Researcher: The target is a DUF3006 domain-containing protein from Lactonifactor: MEDKKKWIVDRIEGAFAVCETLQKKMEEIPLDTLDFRPKEGDVLREKEGVLYRDESATEERKKEIRNKFSKLLKK

The starting nanobody is: QVQLQESGGGLVQAGGSLRLSCATSTHISSLGNAAWFRQAPGKEREFVAVLYIRSGDTDYANSVKNRFTISRDNAKNTVYLQMNSLKPEDTAVYYCAARPANPRGSRINAKHNWGQGTQVTVSS

In silico complex, binder last:
């Protein structure tokens, strides 16, 4: 059964990327298990045993945060 | 499988420098990352540095930042750890580790390939 996993990178601490999961829990991903350098705000996904940065989801999240902020300012 | 062999360890005085080498059995371009770890007697193995091969980005443990530099030489299939301003607390067995690249991302179930280690001893 395929269960897509999602992490949002919160920060880098020491040897780990500290991430929020879909279940709103914090998890640590060891930096040496990645083939790319994670950074705050990255959306990471896993598919078929491969962890990757979802570039489109990362950009969509940035746009949604920007839109929420704009709406708050107009109120 | 990627085979790794460290060299360049030895005895050095505090404040000195040492360069470790990690020879790889494959082209470095076939790796997703290369990293250095170390283990002092009676302690857990700890992360030292990582080099992300495609991007060239690096990260370091706070204890070695600004003193150690990870690098590579693709022509020699070798990853390096330049260690400057060495302290007695840097005394450990240093291990090279690497993971094969995957075109779609990082294989989460891939085992690290590890070298046999090289001893670094820093005297006061």
């Amino acid at each position: 059964m395929e269960d897509k996993k999602k992490w949002i990178v919160d920060r880098i601490e020491g040897a780990f990327a500290v991430c929020e999961t879909l279940q709103k829990k914090m998890e640590e991903i060891p930096l040496d298990t990645l083939d790319f350098r994670p950074k705050e705000g990255d959306v990471l996904r896993e598919k078929e045993g491969v962890l990757y940065r979802d570039e489109s989801a990362t950009e969509e999240r940035k746009k949604e945060i920007r839109n929420k902020f704009s709406k708050l300012l107009k109120k | 499988q990627v085979q790794l062999q460290e060299s360049g360890g030895g005895l050095v005085q505090a404040g000195g420098s040492l360069r470790l080498s990690c020879a790889t059995s494959t082209h470095i371009s076939s790796l997703g990352n290369a990293a250095w770890f170390r283990q002092a007697p009676g302690k857990e193995r700890e992360f030292v540095a990582v080099l992300y091969i495609r991007s060239g980005d690096t990260d370091y443990a706070n204890s070695v930042k600004n003193r150690f530099t990870i690098s590579r030489d693709n022509a020699k299939n070798t990853v390096y750890l330049q260690m400057n301003s060495l302290k007695p607390e840097d005394t450990a067995v240093y291990y090279c580790a690497a993971r094969p690249a995957n075109p779609r991302g990082s294989r989460i179930n891939a085992k690290h390939n590890w070298g046999q280690g090289t001893q670094v001893t820093v005297s006061s």

Modeller: Every structure here is predicted, and each binding outcome is computed from those structures rather than measured.

Researcher: With each chain numbered sequentially, the first trial mutates the binder with N33S, Y52W and I108L. Would that be expected to raise or lower binding?

Modeller: Asn33 hydrogen-bonds to the target backbone at Asp32 and Leu34. Tyr52 bonds to it at Leu31 and lies along Leu34 through Arg37. Ile108 touches target Glu46, Gly49 and Leu51. The mutations are predicted to lower binding, so the start remains the incumbent. Trp52 reaches target Pro38, but Ser33 loses the Leu34 bond and Leu108 some contact with Gly49. No single mutation can be blamed.

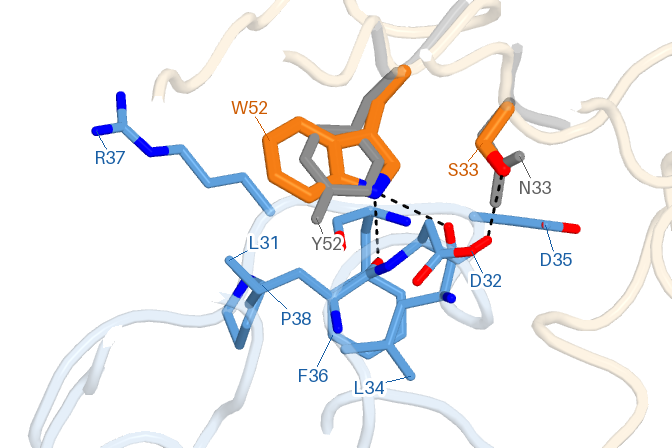
Y52W and N33S, with old side chains gray, new ones orange, and target Leu31, Asp32 and Leu34 through Pro38 blue. Each close-up shows one of several predicted models, with close polar atoms joined by dashes; the text goes by what most predictions agree on, which may be fewer bonds.

Researcher: Binder Asn102 only grazes target Asp35 and Val50. Is N102H predicted to damage binding?

Modeller: It is; modelled binding suffers badly. The binder can no longer be placed reliably, which such faint contacts don't explain.

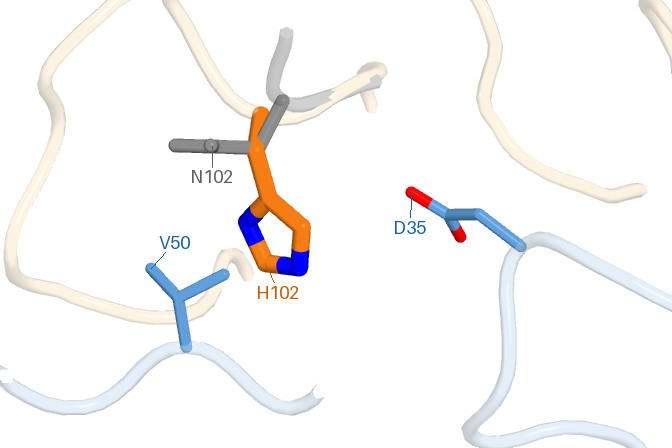
N102H laid onto the earlier pose, beside target Asp35 and Val50.

Researcher: Binder Asn109 has no lasting contact with the target. How does N109Q compare with the incumbent?

Modeller: It is predicted to underperform by a wide margin, with no dependable binding arrangement. The contacts offer no reason.

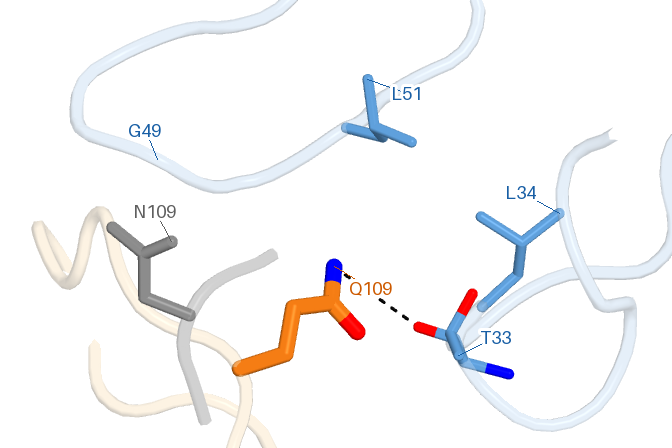
N109Q with target Thr33, Leu34, Gly49 and Leu51.

Researcher: Does S106K compromise predicted recognition of the target?

Modeller: Binder Ser106 nestles against target Leu34 and Asp35, hydrogen-bonds to the Asp35 backbone and pairs its own backbone with Leu51. With lysine, predicted recognition is severely compromised, and no convincing complex emerges. A long, charged side chain probably cannot fit where the small hydroxyl sits.

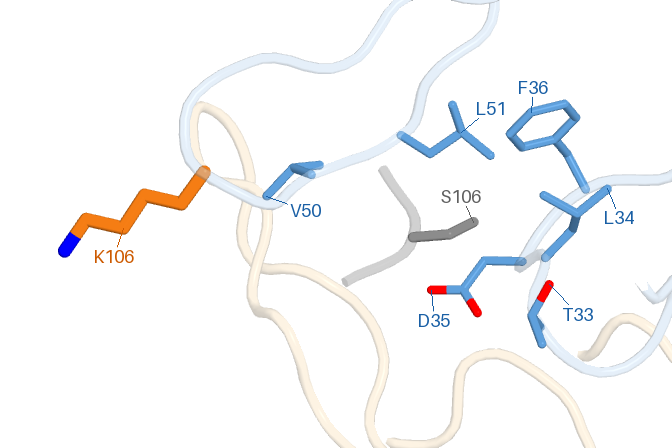
S106K laid onto the earlier pose, among target Thr33 through Phe36, Val50 and Leu51.

Researcher: Binder Asp59 touches target Leu31 and forms a salt bridge with Arg37. Would D59E be expected to raise or lower binding?

Modeller: Raise it, the predictions say, and this becomes the incumbent. Glu59 keeps the same partners, so no new contact explains the gain. Its extra methylene may let the carboxylate meet Arg37 more comfortably.

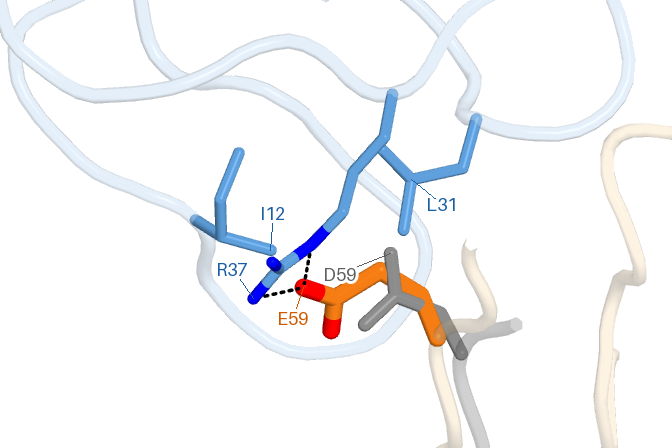
D59E with target Ile12, Leu31 and Arg37.

Researcher: Binder Arg107 brushes target Thr33, Gly49 and Val50. Assess whether R107G damages predicted binding.

Modeller: It does; modelled binding suffers. Gly107 still makes little contact, but binder Arg104 loses its salt bridge to target Glu48, Ser106 its bond to target Asp35, and Ile108 its packing against target Gly49. Glycine's flexibility may loosen this stretch of CDR3.

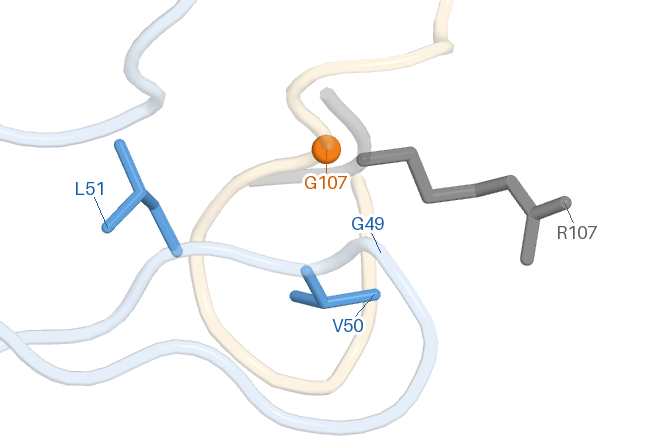
R107G with target Gly49, Val50 and Leu51.

Researcher: Binder Gly105 skims target Asp35, Val50 and Leu51. How does G105Q fare against the incumbent?

Modeller: It is expected to fall far short. Gln105 finds no steady partner, binder Arg104 loses its salt bridge, and binder Ser106 loses its contact with target Leu34 and bond to Asp35. The loop may need a backbone shape that glycine adopts most easily.

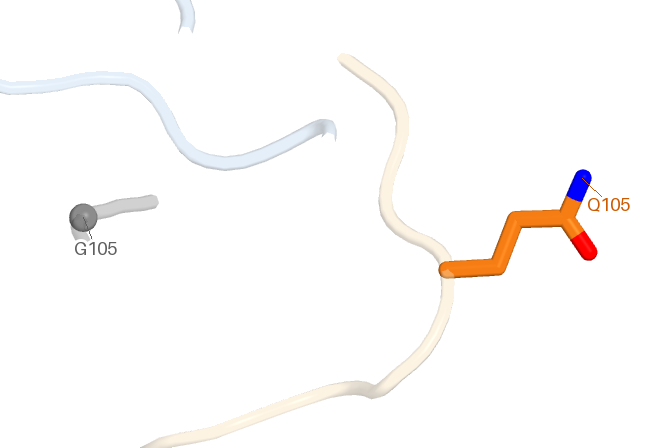
G105Q, with the old binder laid onto the new pose.

Researcher: Binder Thr58 lightly touches target Arg37, while Gly105 and Arg107 make the glancing contacts just described. Do T58N, G105Y and R107Y together compromise modelled recognition?

Modeller: Yes, predicted recognition is compromised. The Asn58 backbone bonds to target Arg37, but the tyrosines hardly engage, and binder Arg104 and Ser106 lose the same contacts as with G105Q. That echo suggests a cost from replacing glycine, though this trial cannot isolate it.

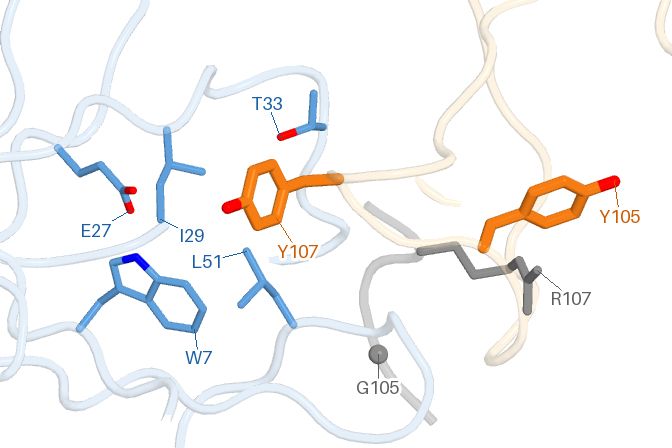
R107Y and G105Y, with the old binder laid onto the new pose and target Trp7, Glu27, Ile29, Thr33 and Leu51 drawn.

Researcher: Binder Asp57 rests against target Arg37, and binder Arg104 pairs with target Glu48 and touches Val50. Would D57N, R104Y and G105K raise or lower predicted binding?

Modeller: Lower it sharply, by prediction, leaving no trustworthy placement. Tyrosine cannot form the salt bridge and the glycine is gone again, but the effects cannot be separated.

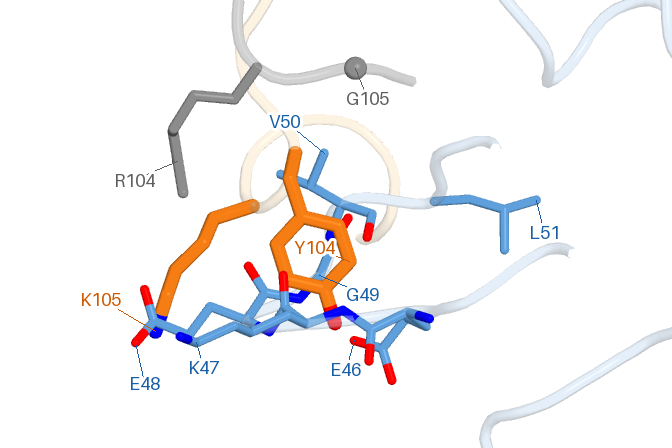
R104Y and G105K laid onto the earlier pose, beside target Glu46 through Leu51.

Researcher: Is combining R99Y, P100R and S106Y expected to damage binding?

Modeller: Binder Arg99 bonds to the backbone of target Thr33 and forms a salt bridge with Asp35, which binder Pro100 grazes and Ser106 bonds to. With the mutations, computed binding suffers greatly, and the complex cannot be modelled with confidence. Crowding at 106 is plausible, although losing the salt bridge or proline's rigidity could also matter.

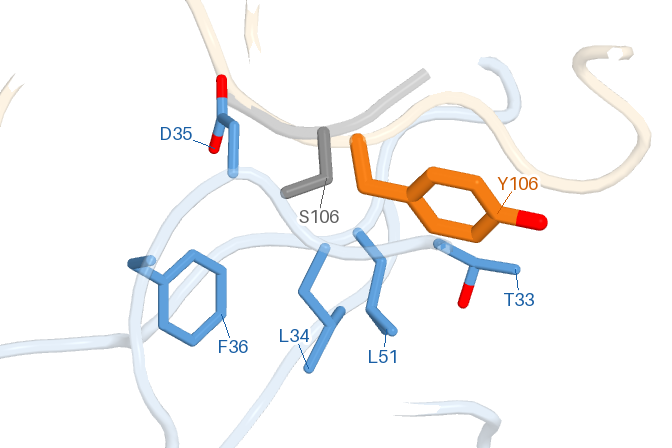
S106Y with target Thr33 through Phe36 and Leu51.

Researcher: Evaluate Y52F, E59Q and N102H together against the incumbent.

Modeller: Binder Tyr52 bonds to the backbone of target Leu31, Glu59 pairs with target Arg37, and Asn102 just reaches target Asp35. The variant is predicted to outperform the incumbent and replaces it.

Phe52 lies against target Leu31 and Leu34 through Arg37, a partly hydrophobic surface that may suit a plain ring. Gln59 touches target Ile12 and Leu31 and hydrogen-bonds to Arg37 and the Gly14 backbone. His102 meets target Val50 and bonds through its backbone to Asp35, while binder Arg104 loses its salt bridge. No mutation earns the credit alone, and since N102H fares badly by itself, its effect seems to depend on context.

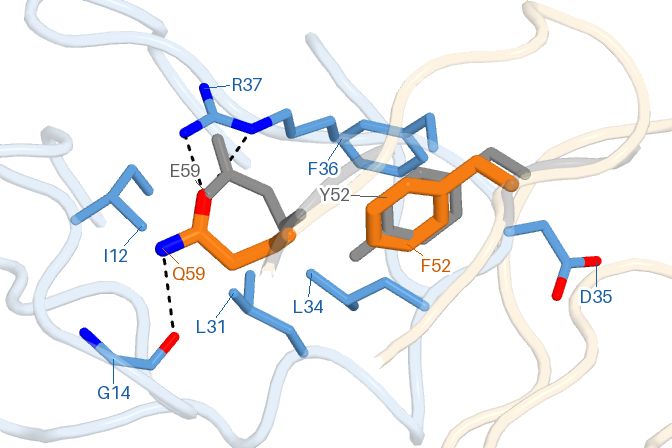
Y52F and E59Q with target Ile12, Gly14, Leu31 and Leu34 through Arg37.

Researcher: Binder Ser106 still engages target Leu34, Asp35 and Leu51. Does S106K compromise predicted recognition in this background?

Modeller: Yes, modelled recognition is heavily compromised. Lys106 holds no stable contact, binder His102 leaves target Val50, and binder Ile108 loses its backbone bond to target Gly49. Lysine seems to push the loop away.

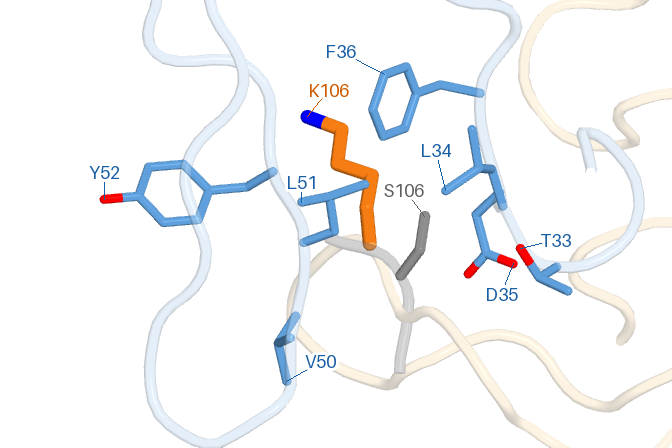
S106K with target Thr33 through Phe36 and Val50 through Tyr52.

Researcher: Binder Gln59 spans target Ile12, Gly14, Leu31 and Arg37. Would Q59D be expected to raise or lower binding?

Modeller: Lower it, and by a large predicted margin. Asp59 restores the salt bridge with Arg37 but no longer reaches Ile12 or Gly14. Since glutamate also beats aspartate, length probably matters more here than negative charge.

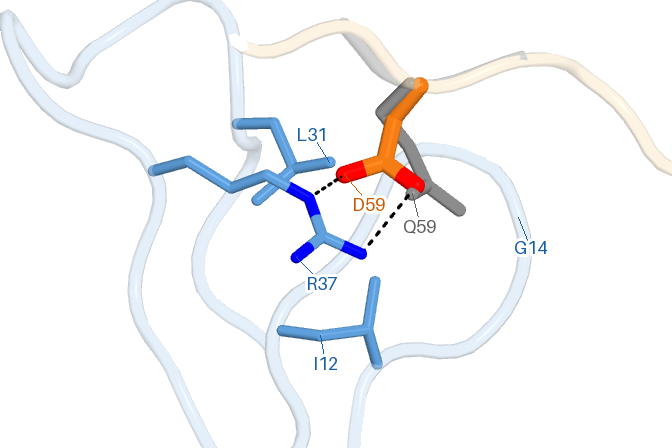
Q59D with target Ile12, Gly14, Leu31 and Arg37.

Researcher: Binder Phe52 covers target Leu31 and Leu34 through Arg37, a stretch that binder Asp57 and Ser106 also touch. Assess whether F52L, D57Y and S106R damage computed binding.

Modeller: They do; expected binding suffers severely, with no credible docking. Arginine may crowd position 106 and leucine may cover less surface than the ring, but none of these mutations is tested alone.

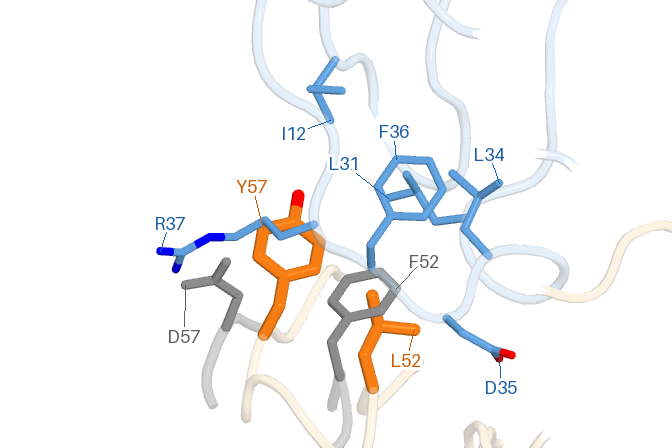
F52L and D57Y with target Ile12, Leu31 and Leu34 through Arg37.

Researcher: Binder Asn33 bonds to the target backbone at Asp32 and Leu34, Gly105 makes only light contact, and Ile108 sits against target Gly49 and Leu51. How does a variant with N33F, G105N and I108Y compare?

Modeller: It is predicted to trail the incumbent badly, and its placement is uncertain. Phenylalanine cannot supply asparagine's side-chain hydrogen bonds, though either CDR3 mutation could contribute as well.

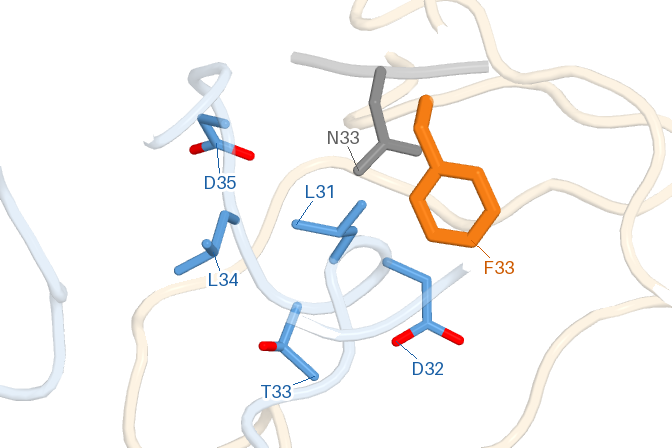
N33F with target Leu31 through Asp35.

Researcher: Does S106H, replacing the serine held by target Leu34, Asp35 and Leu51, compromise modelled recognition?

Modeller: Yes, predicted recognition is compromised, though less than with lysine. His106 keeps the backbone pairing with Leu51 but loses Leu34 and Asp35. The ring is probably too large for serine's niche.

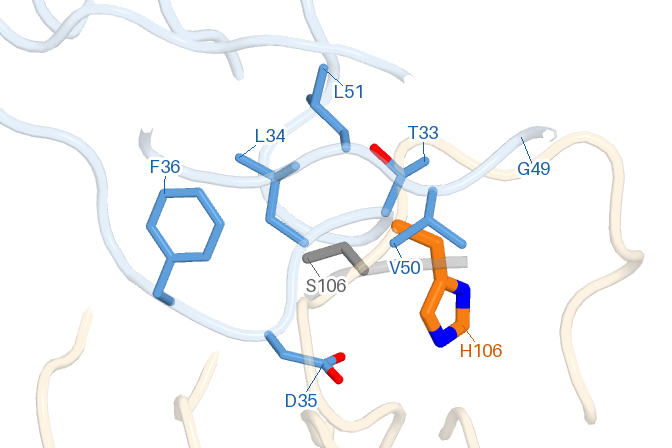
S106H with target Thr33 through Phe36 and Gly49 through Leu51.

Researcher: The binder's own Val50 scarcely reaches target Leu31 and Asp32. Would V50S be expected to raise or lower binding?

Modeller: Lower it greatly, according to the predictions. Ser50 only brushes Asp32. Binder Asn33 trades its bond to the target's Asp32 backbone for one to Leu31, Phe52 loses target Asp35, and Gln59 loses target Ile12. Valine's hydrophobic bulk may hold these neighbours in position.

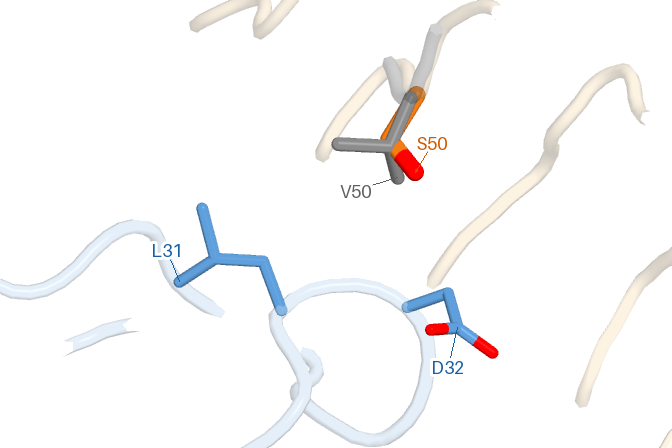
V50S with target Leu31 and Asp32.

Researcher: Which design is best overall?

Modeller: The one carrying Y52F, D59Q (by way of glutamate) and N102H. It is predicted to bind far better than the start, with moderate confidence in its interface: QVQLQESGGGLVQAGGSLRLSCATSTHISSLGNAAWFRQAPGKEREFVAVLFIRSGDTQYANSVKNRFTISRDNAKNTVYLQMNSLKPEDTAVYYCAARPAHPRGSRINAKHNWGQGTQVTVSS

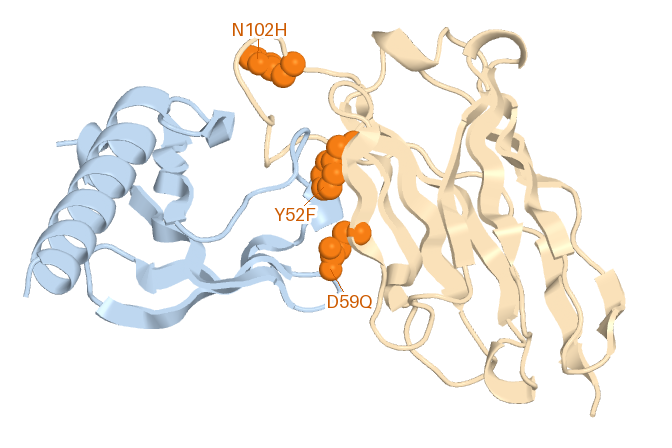
The final complex, with the target pale blue, the binder pale orange, and side chains that differ from the start as orange spheres.

Researcher: What does this target want from a binder?

Modeller: The predictions favor a binder that grips target Leu31 through Arg37 and pairs backbones with target Gly49 and Leu51. On the binder, that means a hydrogen-bonding asparagine at 33, an aromatic ring at 52, a longer polar side chain such as glutamine at 59, a small serine at 106 and a hydrophobic isoleucine at 108, although the evidence for 33, 52 and 108 comes from combined mutations. Binder Phe37 and His112 hold target Asp32 but are never varied, and His102 is favored only alongside Phe52 and Gln59.

The predictions also favor keeping binder Val50, Gly105, Arg107 and Asn109, despite their scant contact with the target. They disfavor bulk at 106, and shortening 59 to aspartate even when that restores a salt bridge.